The starting design, a 77-residue minibinder, sat with its β-sheet against the helices and adjoining loops of acyl carrier protein from Sphingomonadales. All structures and binding effects described here were computed, not measured.

Target sequence: MSSDPQTGSVVETSATDTDATLRAILRDVLALDAAKVASFDADTGLFGYLPELDSMAVAGLLTEMEDRLDIIIDDDEVDGEMLETYGALLAFSEAKRGQ

Starting design: GPPRRVRGRVILLPLRDARGEPVLLLIGFVIVRSDDGPRQYFPPPAARSLPYDEETERRVRAEARRAAEELARRLAQ

Here is the predicted structure of the unmutated complex.
């Protein structure tokens, strides 16, 4: 209800738009409840902590991130730190979108 | 046939095993896209652990990339 009312006047920062899009990607790729994904914070563990995020899900996650955030992720940019927490993934995404 | 866009990806994640030793987790796959169809993955994404070593990482990445590119070329035809 309150997260995205039917208003077109909101000026969103890159970080705010990126956060909402990344949560939608995670919800879709991992088939998680919207409430669960909405509860993620910067310290929420992802790869190695969230059983839904297996190797197939990593493939889907990277693909959806490139498509829906309109970024390019090189293979050598992907490391354990990037995938460890939601905060790290969001920071990576924001940095790529700022390029 | 309809045009295909293919891309190979090779992801290496440095982790620690249960004994605390560094290992590399290899995840390799090829993505095939069509203008009006769902994305397809070939072969299914898979993980493989290797002993961690910088020279091994470089060699394995290069070998896996060549294999993914070869498969991508076959799938694009």

The binder's Ile11, Leu13, Leu25, Ile27 and Phe29 covered a largely hydrophobic target surface including Phe47, Val58, Ala59, Leu62 and Val78. Beside it, binder arginines 7, 9, 33, 39 and 65 formed salt bridges with an acidic patch made of target Glu64, Glu66, Asp67 and Asp75. Each variant was built on the working design, the best binder up to that point.

The first variant had arginine in place of Gly8, lysine in place of Arg9 and serine in place of Arg33. Predicted binding was weaker, and no reliable pose emerged. Arg9 had paired with target Glu66 and Asp75, and Arg33 with target Asp67. Serine cannot form a salt bridge, and lysine may span two acids less well than arginine.

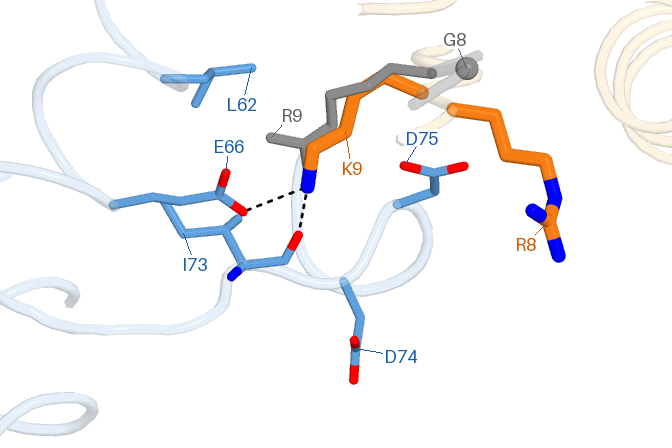
Lysine in place of Arg9 and arginine in place of Gly8 near target Glu66 and Asp75, with old side chains gray, new ones orange and target residues blue. Each close-up shows one of several predicted models, with close polar atoms joined by dashes; some don't hold up in repeat predictions, and the text doesn't count them.

With lysine in place of Arg9 and histidine in place of Arg65, predicted binding was much weaker. The binder could not be placed with confidence. Both arginines had engaged target Asp75, and a shorter, mostly neutral histidine would probably offset that charge poorly.

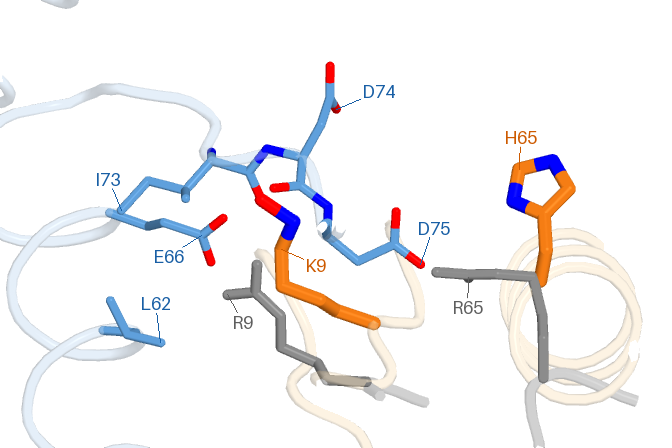
Lysine in place of Arg9 and histidine in place of Arg65, near target Glu66 and Asp75.

Glutamine in place of Arg9, methionine in place of Leu13 and histidine in place of Arg65 gave much weaker predicted binding and an uncertain pose. Two positive charges near target Asp75 were removed, while Leu13's fit against target Phe47, Val78 and Leu83 may also have been disturbed.

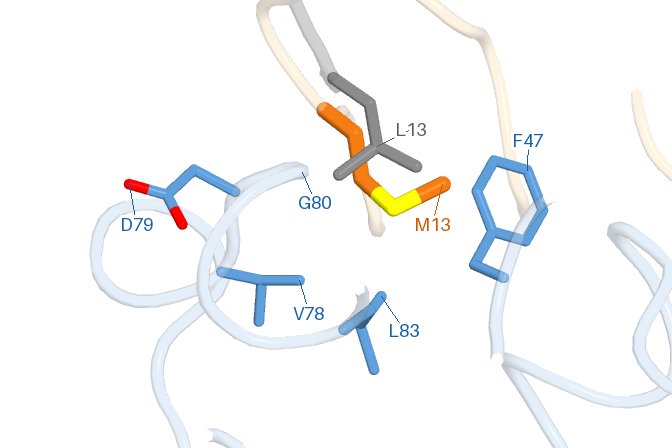
Methionine in place of Leu13, among target Phe47, Val78 and Leu83.

Next came isoleucine in place of Leu15, serine in place of Ala47 and phenylalanine in place of Tyr52. Predicted binding was stronger, and this became the working design. On the first strand, Ile15 rested against target Phe47, which leucine had only grazed. The hydroxyl of binder Ser47, in a loop, added a hydrogen bond to target Ser55. Either could have helped, whereas position 52 made no lasting contact before or after.

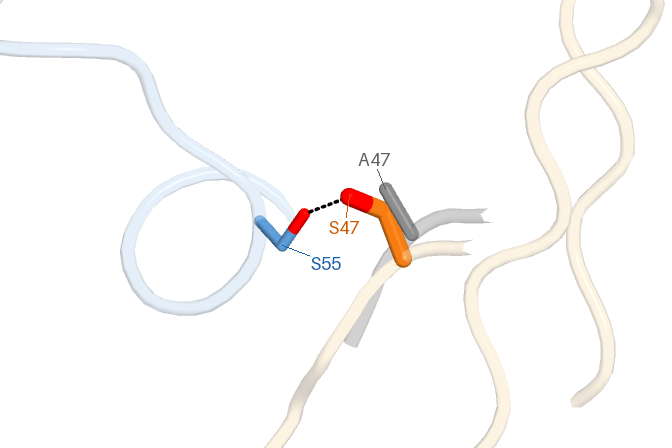
Serine in place of Ala47, beside target Ser55.

Isoleucine in place of Val10 and phenylalanine in place of Leu12 made predicted binding much weaker, leaving no dependable pose. Val10 had bonded to target Asp75 through its backbone, and Leu12 had only brushed target Val78. These contacts do not explain the loss, though extra bulk might have distorted the first strand.

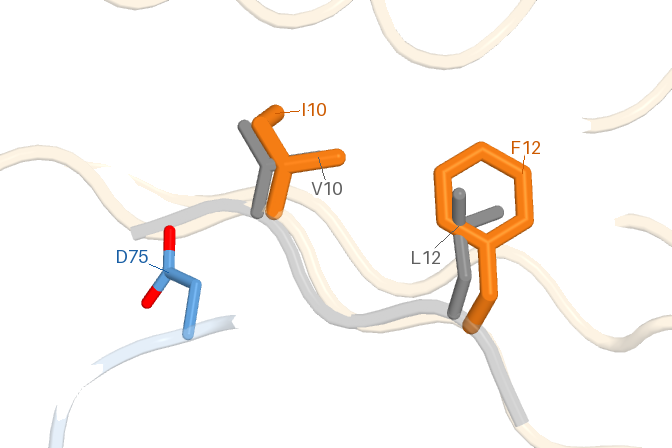
Isoleucine in place of Val10 and phenylalanine in place of Leu12, near target Asp75.

Another variant carried tyrosine in place of Arg7, tyrosine in place of Pro45 and alanine in place of Arg65. Predicted binding was much weaker, with the pose unresolved. The changes removed side chains that had formed salt bridges to target Glu66 and Asp75, and put a large ring where proline had nestled against target Met56 and Ala59.

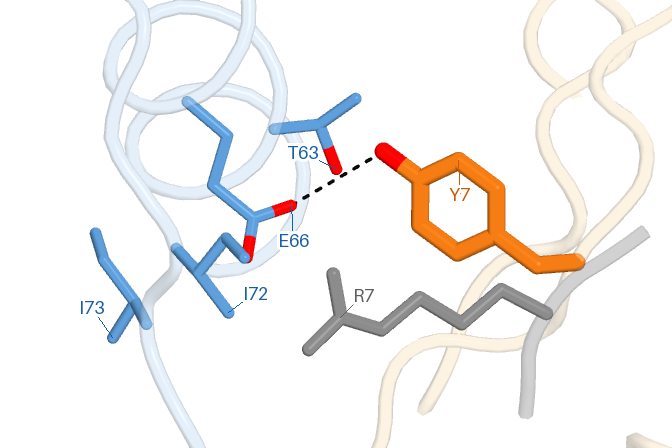
Tyrosine in place of Arg7, near target Glu66 and Ile73.

For proline in place of Ile31 with asparagine in place of Arg39, predicted binding was much weaker and the placement doubtful. Both original residues had touched target Thr63, and Arg39 had also paired with target Glu64 and Asp67. Proline lacks a backbone amide hydrogen, so it may have disrupted the second strand.

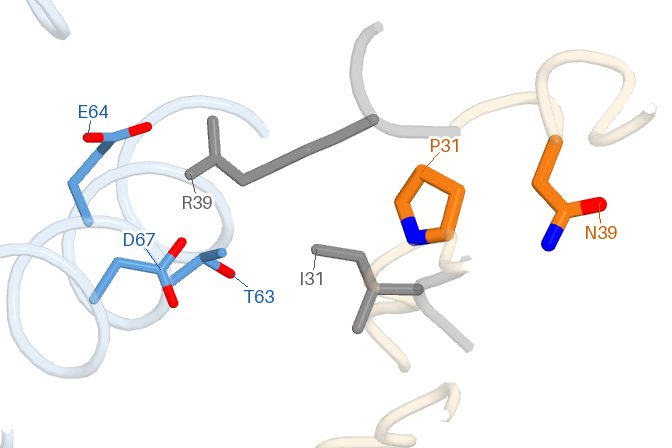
Asparagine in place of Arg39 and proline in place of Ile31, overlaid on the earlier pose near target Thr63, Glu64 and Asp67.

Methionine in place of Leu12, aspartate in place of Tyr41 and glutamine in place of Arg61 led to much weaker predicted binding, without a trustworthy pose. Of the three, only Tyr41 on the third strand had made substantial contact, against target Met56 and Ala59. Aspartate would plausibly lose that packing and be repelled by the acidic target.

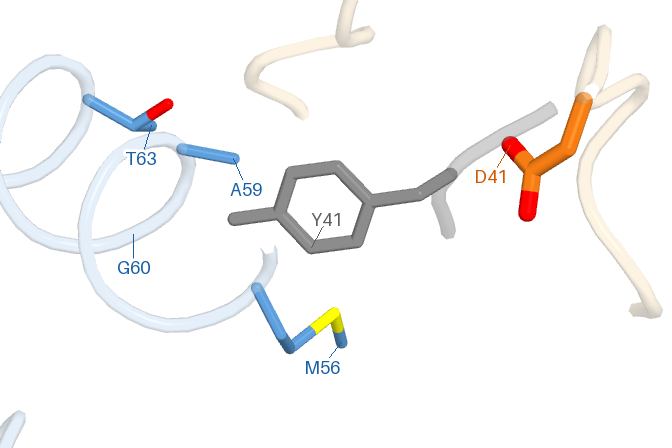
Aspartate in place of Tyr41, overlaid on the earlier pose near target Met56, Ala59 and Thr63.

With leucine in place of Gln40 and arginine in place of Gln77, predicted binding was much weaker, and no clear pose was found. Neither glutamine, one on the third strand and one at the chain's end, had steadily touched the target, so the contacts offer no explanation.

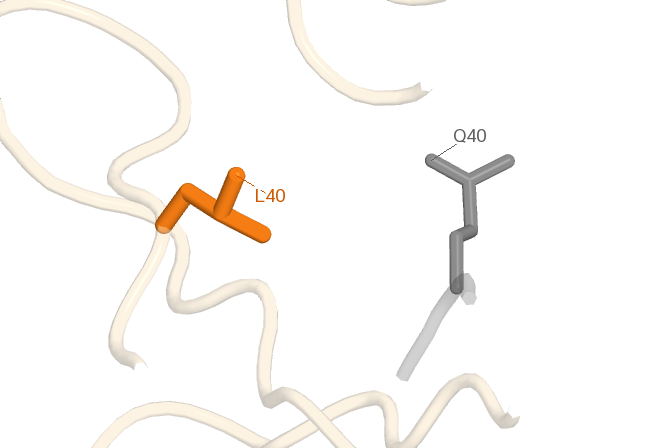
Leucine in place of Gln40, overlaid on the earlier pose, with no target residue close enough to draw.

Proline in place of Gly8 was combined with histidine in place of Arg39. Predicted binding was much stronger, and both changes entered the working design. Pro8, like glycine, only skimmed target Asp75, but it may have stiffened the backbone usefully. In its loop, His39 traded arginine's salt bridges with target Glu64 and Asp67 for a hydrogen bond to Asp67, while binder Tyr41 gained one to target Thr63. Neither change was tested alone, so the credit cannot be divided.

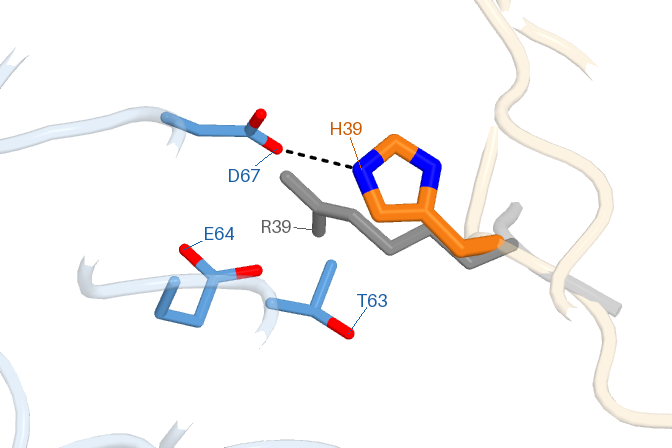
Histidine in place of Arg39, near target Thr63, Glu64 and Asp67.

Isoleucine in place of Val10, valine in place of Phe29 and tyrosine in place of Arg33 gave weaker predicted binding. Ile10 kept the backbone bond to target Asp75 and Val29 still met target Ala59, but Tyr33 gave up the salt bridges to target Glu66 and Asp67, a likely cost. The binder shifted, bringing its Phe42 onto target Met56 and Ala59 and breaking the bond between its His39 and target Asp67.

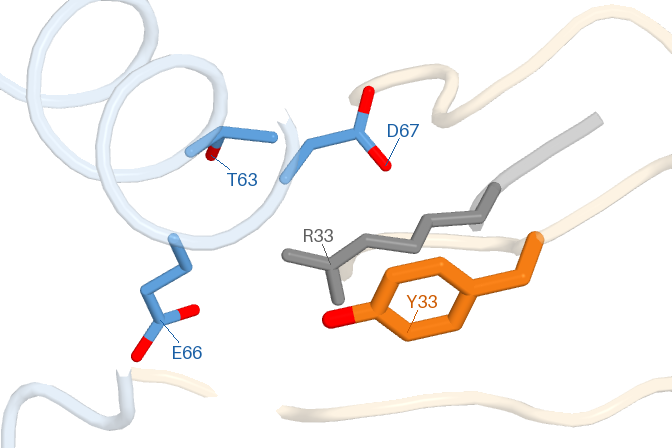
Tyrosine in place of Arg33, near target Thr63, Glu66 and Asp67.

A variant with threonine in place of Pro3, histidine in place of Arg9 and methionine in place of Ile27 had much weaker predicted binding and no settled pose. Pro3 had leaned on target Glu66, and Ile27 on target Ser55 and Val58. Histidine probably could not reproduce Arg9's salt bridges or its bond to the backbone of target Ile73.

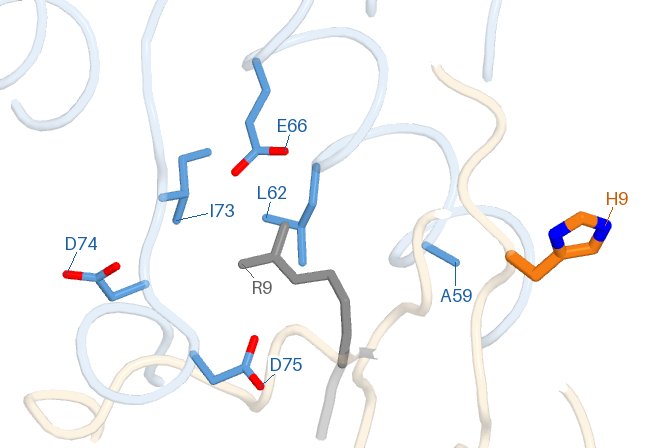
Histidine in place of Arg9, overlaid on the earlier pose near target Glu66, Ile73 and Asp75.

Phenylalanine in place of Arg9, asparagine in place of Pro14 and threonine in place of Tyr41 left predicted binding much weaker and the pose uncertain. Phenylalanine offers no charge to the target's acids. Pro14's contact with target Gly80, and Tyr41's with target Ala59 and Thr63, may have suffered too.

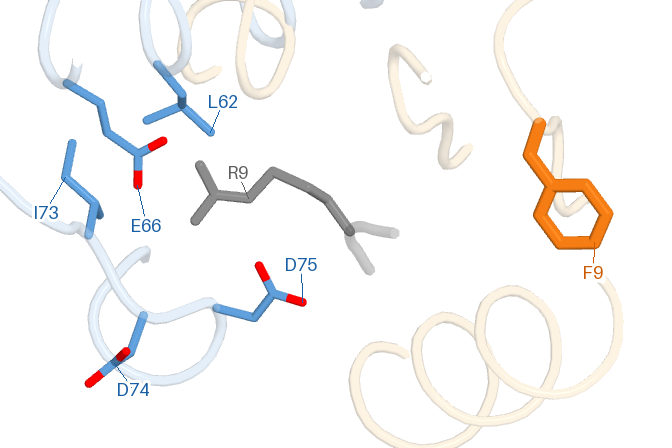
Phenylalanine in place of Arg9, overlaid on the earlier pose near target Glu66, Ile73 and Asp75.

With alanine in place of Pro8, isoleucine in place of Pro45 and glutamine in place of Arg65, predicted binding was much weaker. Ile45 lost proline's packing against target Met56 and Ala59, Gln65 only grazed target Asp75 where there had been a salt bridge, and Ala8 made no steady contact. Hydrogen bonds from binder Arg7 and Tyr41 to target Ile73 and Thr63 also disappeared, suggesting a wider loosening.

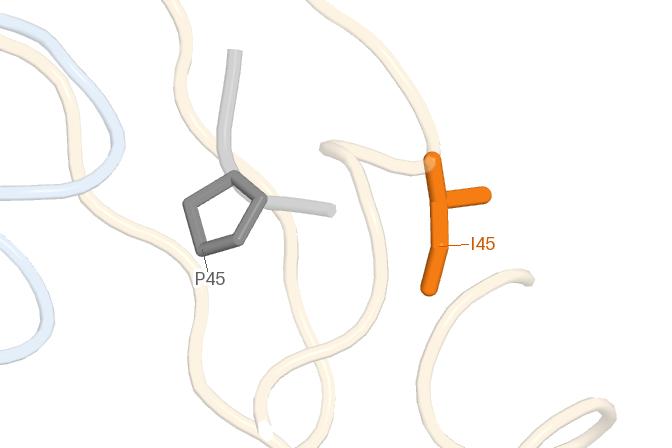
Isoleucine in place of Pro45, with the old binder overlaid on the new pose and no target residue close enough to draw.

Valine in place of Phe29 and leucine in place of Gln40 produced much weaker predicted binding, with no convincing placement. Valine may cover target Ala59 less fully than phenylalanine had. However, both variants containing Leu40 fared very poorly, so that position may matter indirectly.

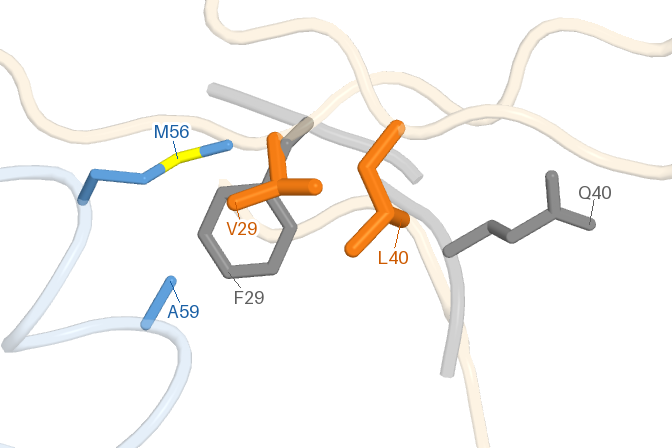
Valine in place of Phe29 and leucine in place of Gln40, with target Met56 and Ala59.

Isoleucine in place of Val10 was paired with threonine in place of Ile31, and predicted binding was much weaker. The backbone bond to target Asp75 survived, but the smaller, polar Thr31 scarcely reached target Thr63. Binder His39 now lay against that residue, and binder Arg33 lost its salt bridge to target Glu66. Poorer packing at position 31 is a plausible cause, although every variant containing Ile10 also did worse.

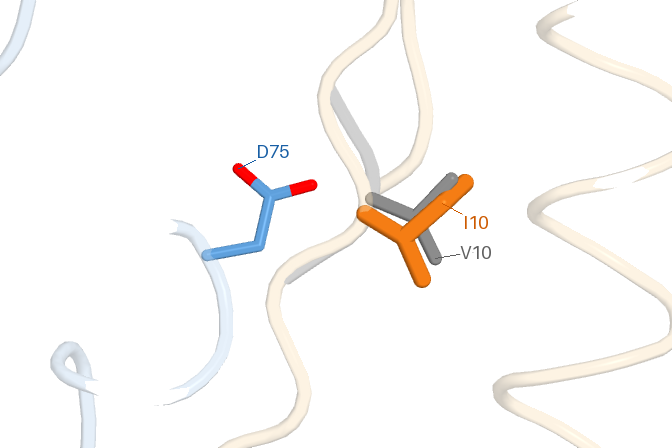
Isoleucine in place of Val10, beside target Asp75.

The best design overall combined proline in place of Gly8, isoleucine in place of Leu15, histidine in place of Arg39, serine in place of Ala47 and phenylalanine in place of Tyr52. Its predicted binding was much stronger than the starting design's, and its interface was modelled with confidence.

Best design: GPPRRVRPRVILLPIRDARGEPVLLLIGFVIVRSDDGPHQYFPPPASRSLPFDEETERRVRAEARRAAEELARRLAQ

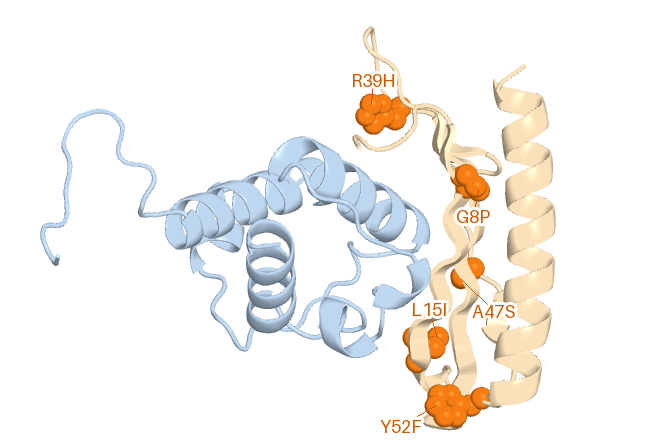
The whole final complex, with the target pale blue, the binder pale orange and side chains that differ from the start as orange spheres.

The predictions favored a hydrophobic sheet face bordered by arginines. Binder positions 11, 13, 15, 25 and 27 presented aliphatic side chains to the target surface around Phe47, Val58 and Leu62, while binder Phe29, Ile31, Tyr41 and Pro45 covered target Met56, Ala59 and Thr63. Arginines at binder positions 7, 9, 33 and 65 matched target Glu66, Asp67 and Asp75. Hydrogen-bonding side chains were favored as parts of combinations: the binder's His39 with Pro8, and its Ser47 with Ile15 and Phe52.

The predictions went against variants that replaced those four arginines, even with lysine at position 9, shrank binder residues 29, 31 or 41, enlarged 10 or 45, or put leucine at 40. Because changes always came in groups, these preferences are firmer for the combinations than for any single position.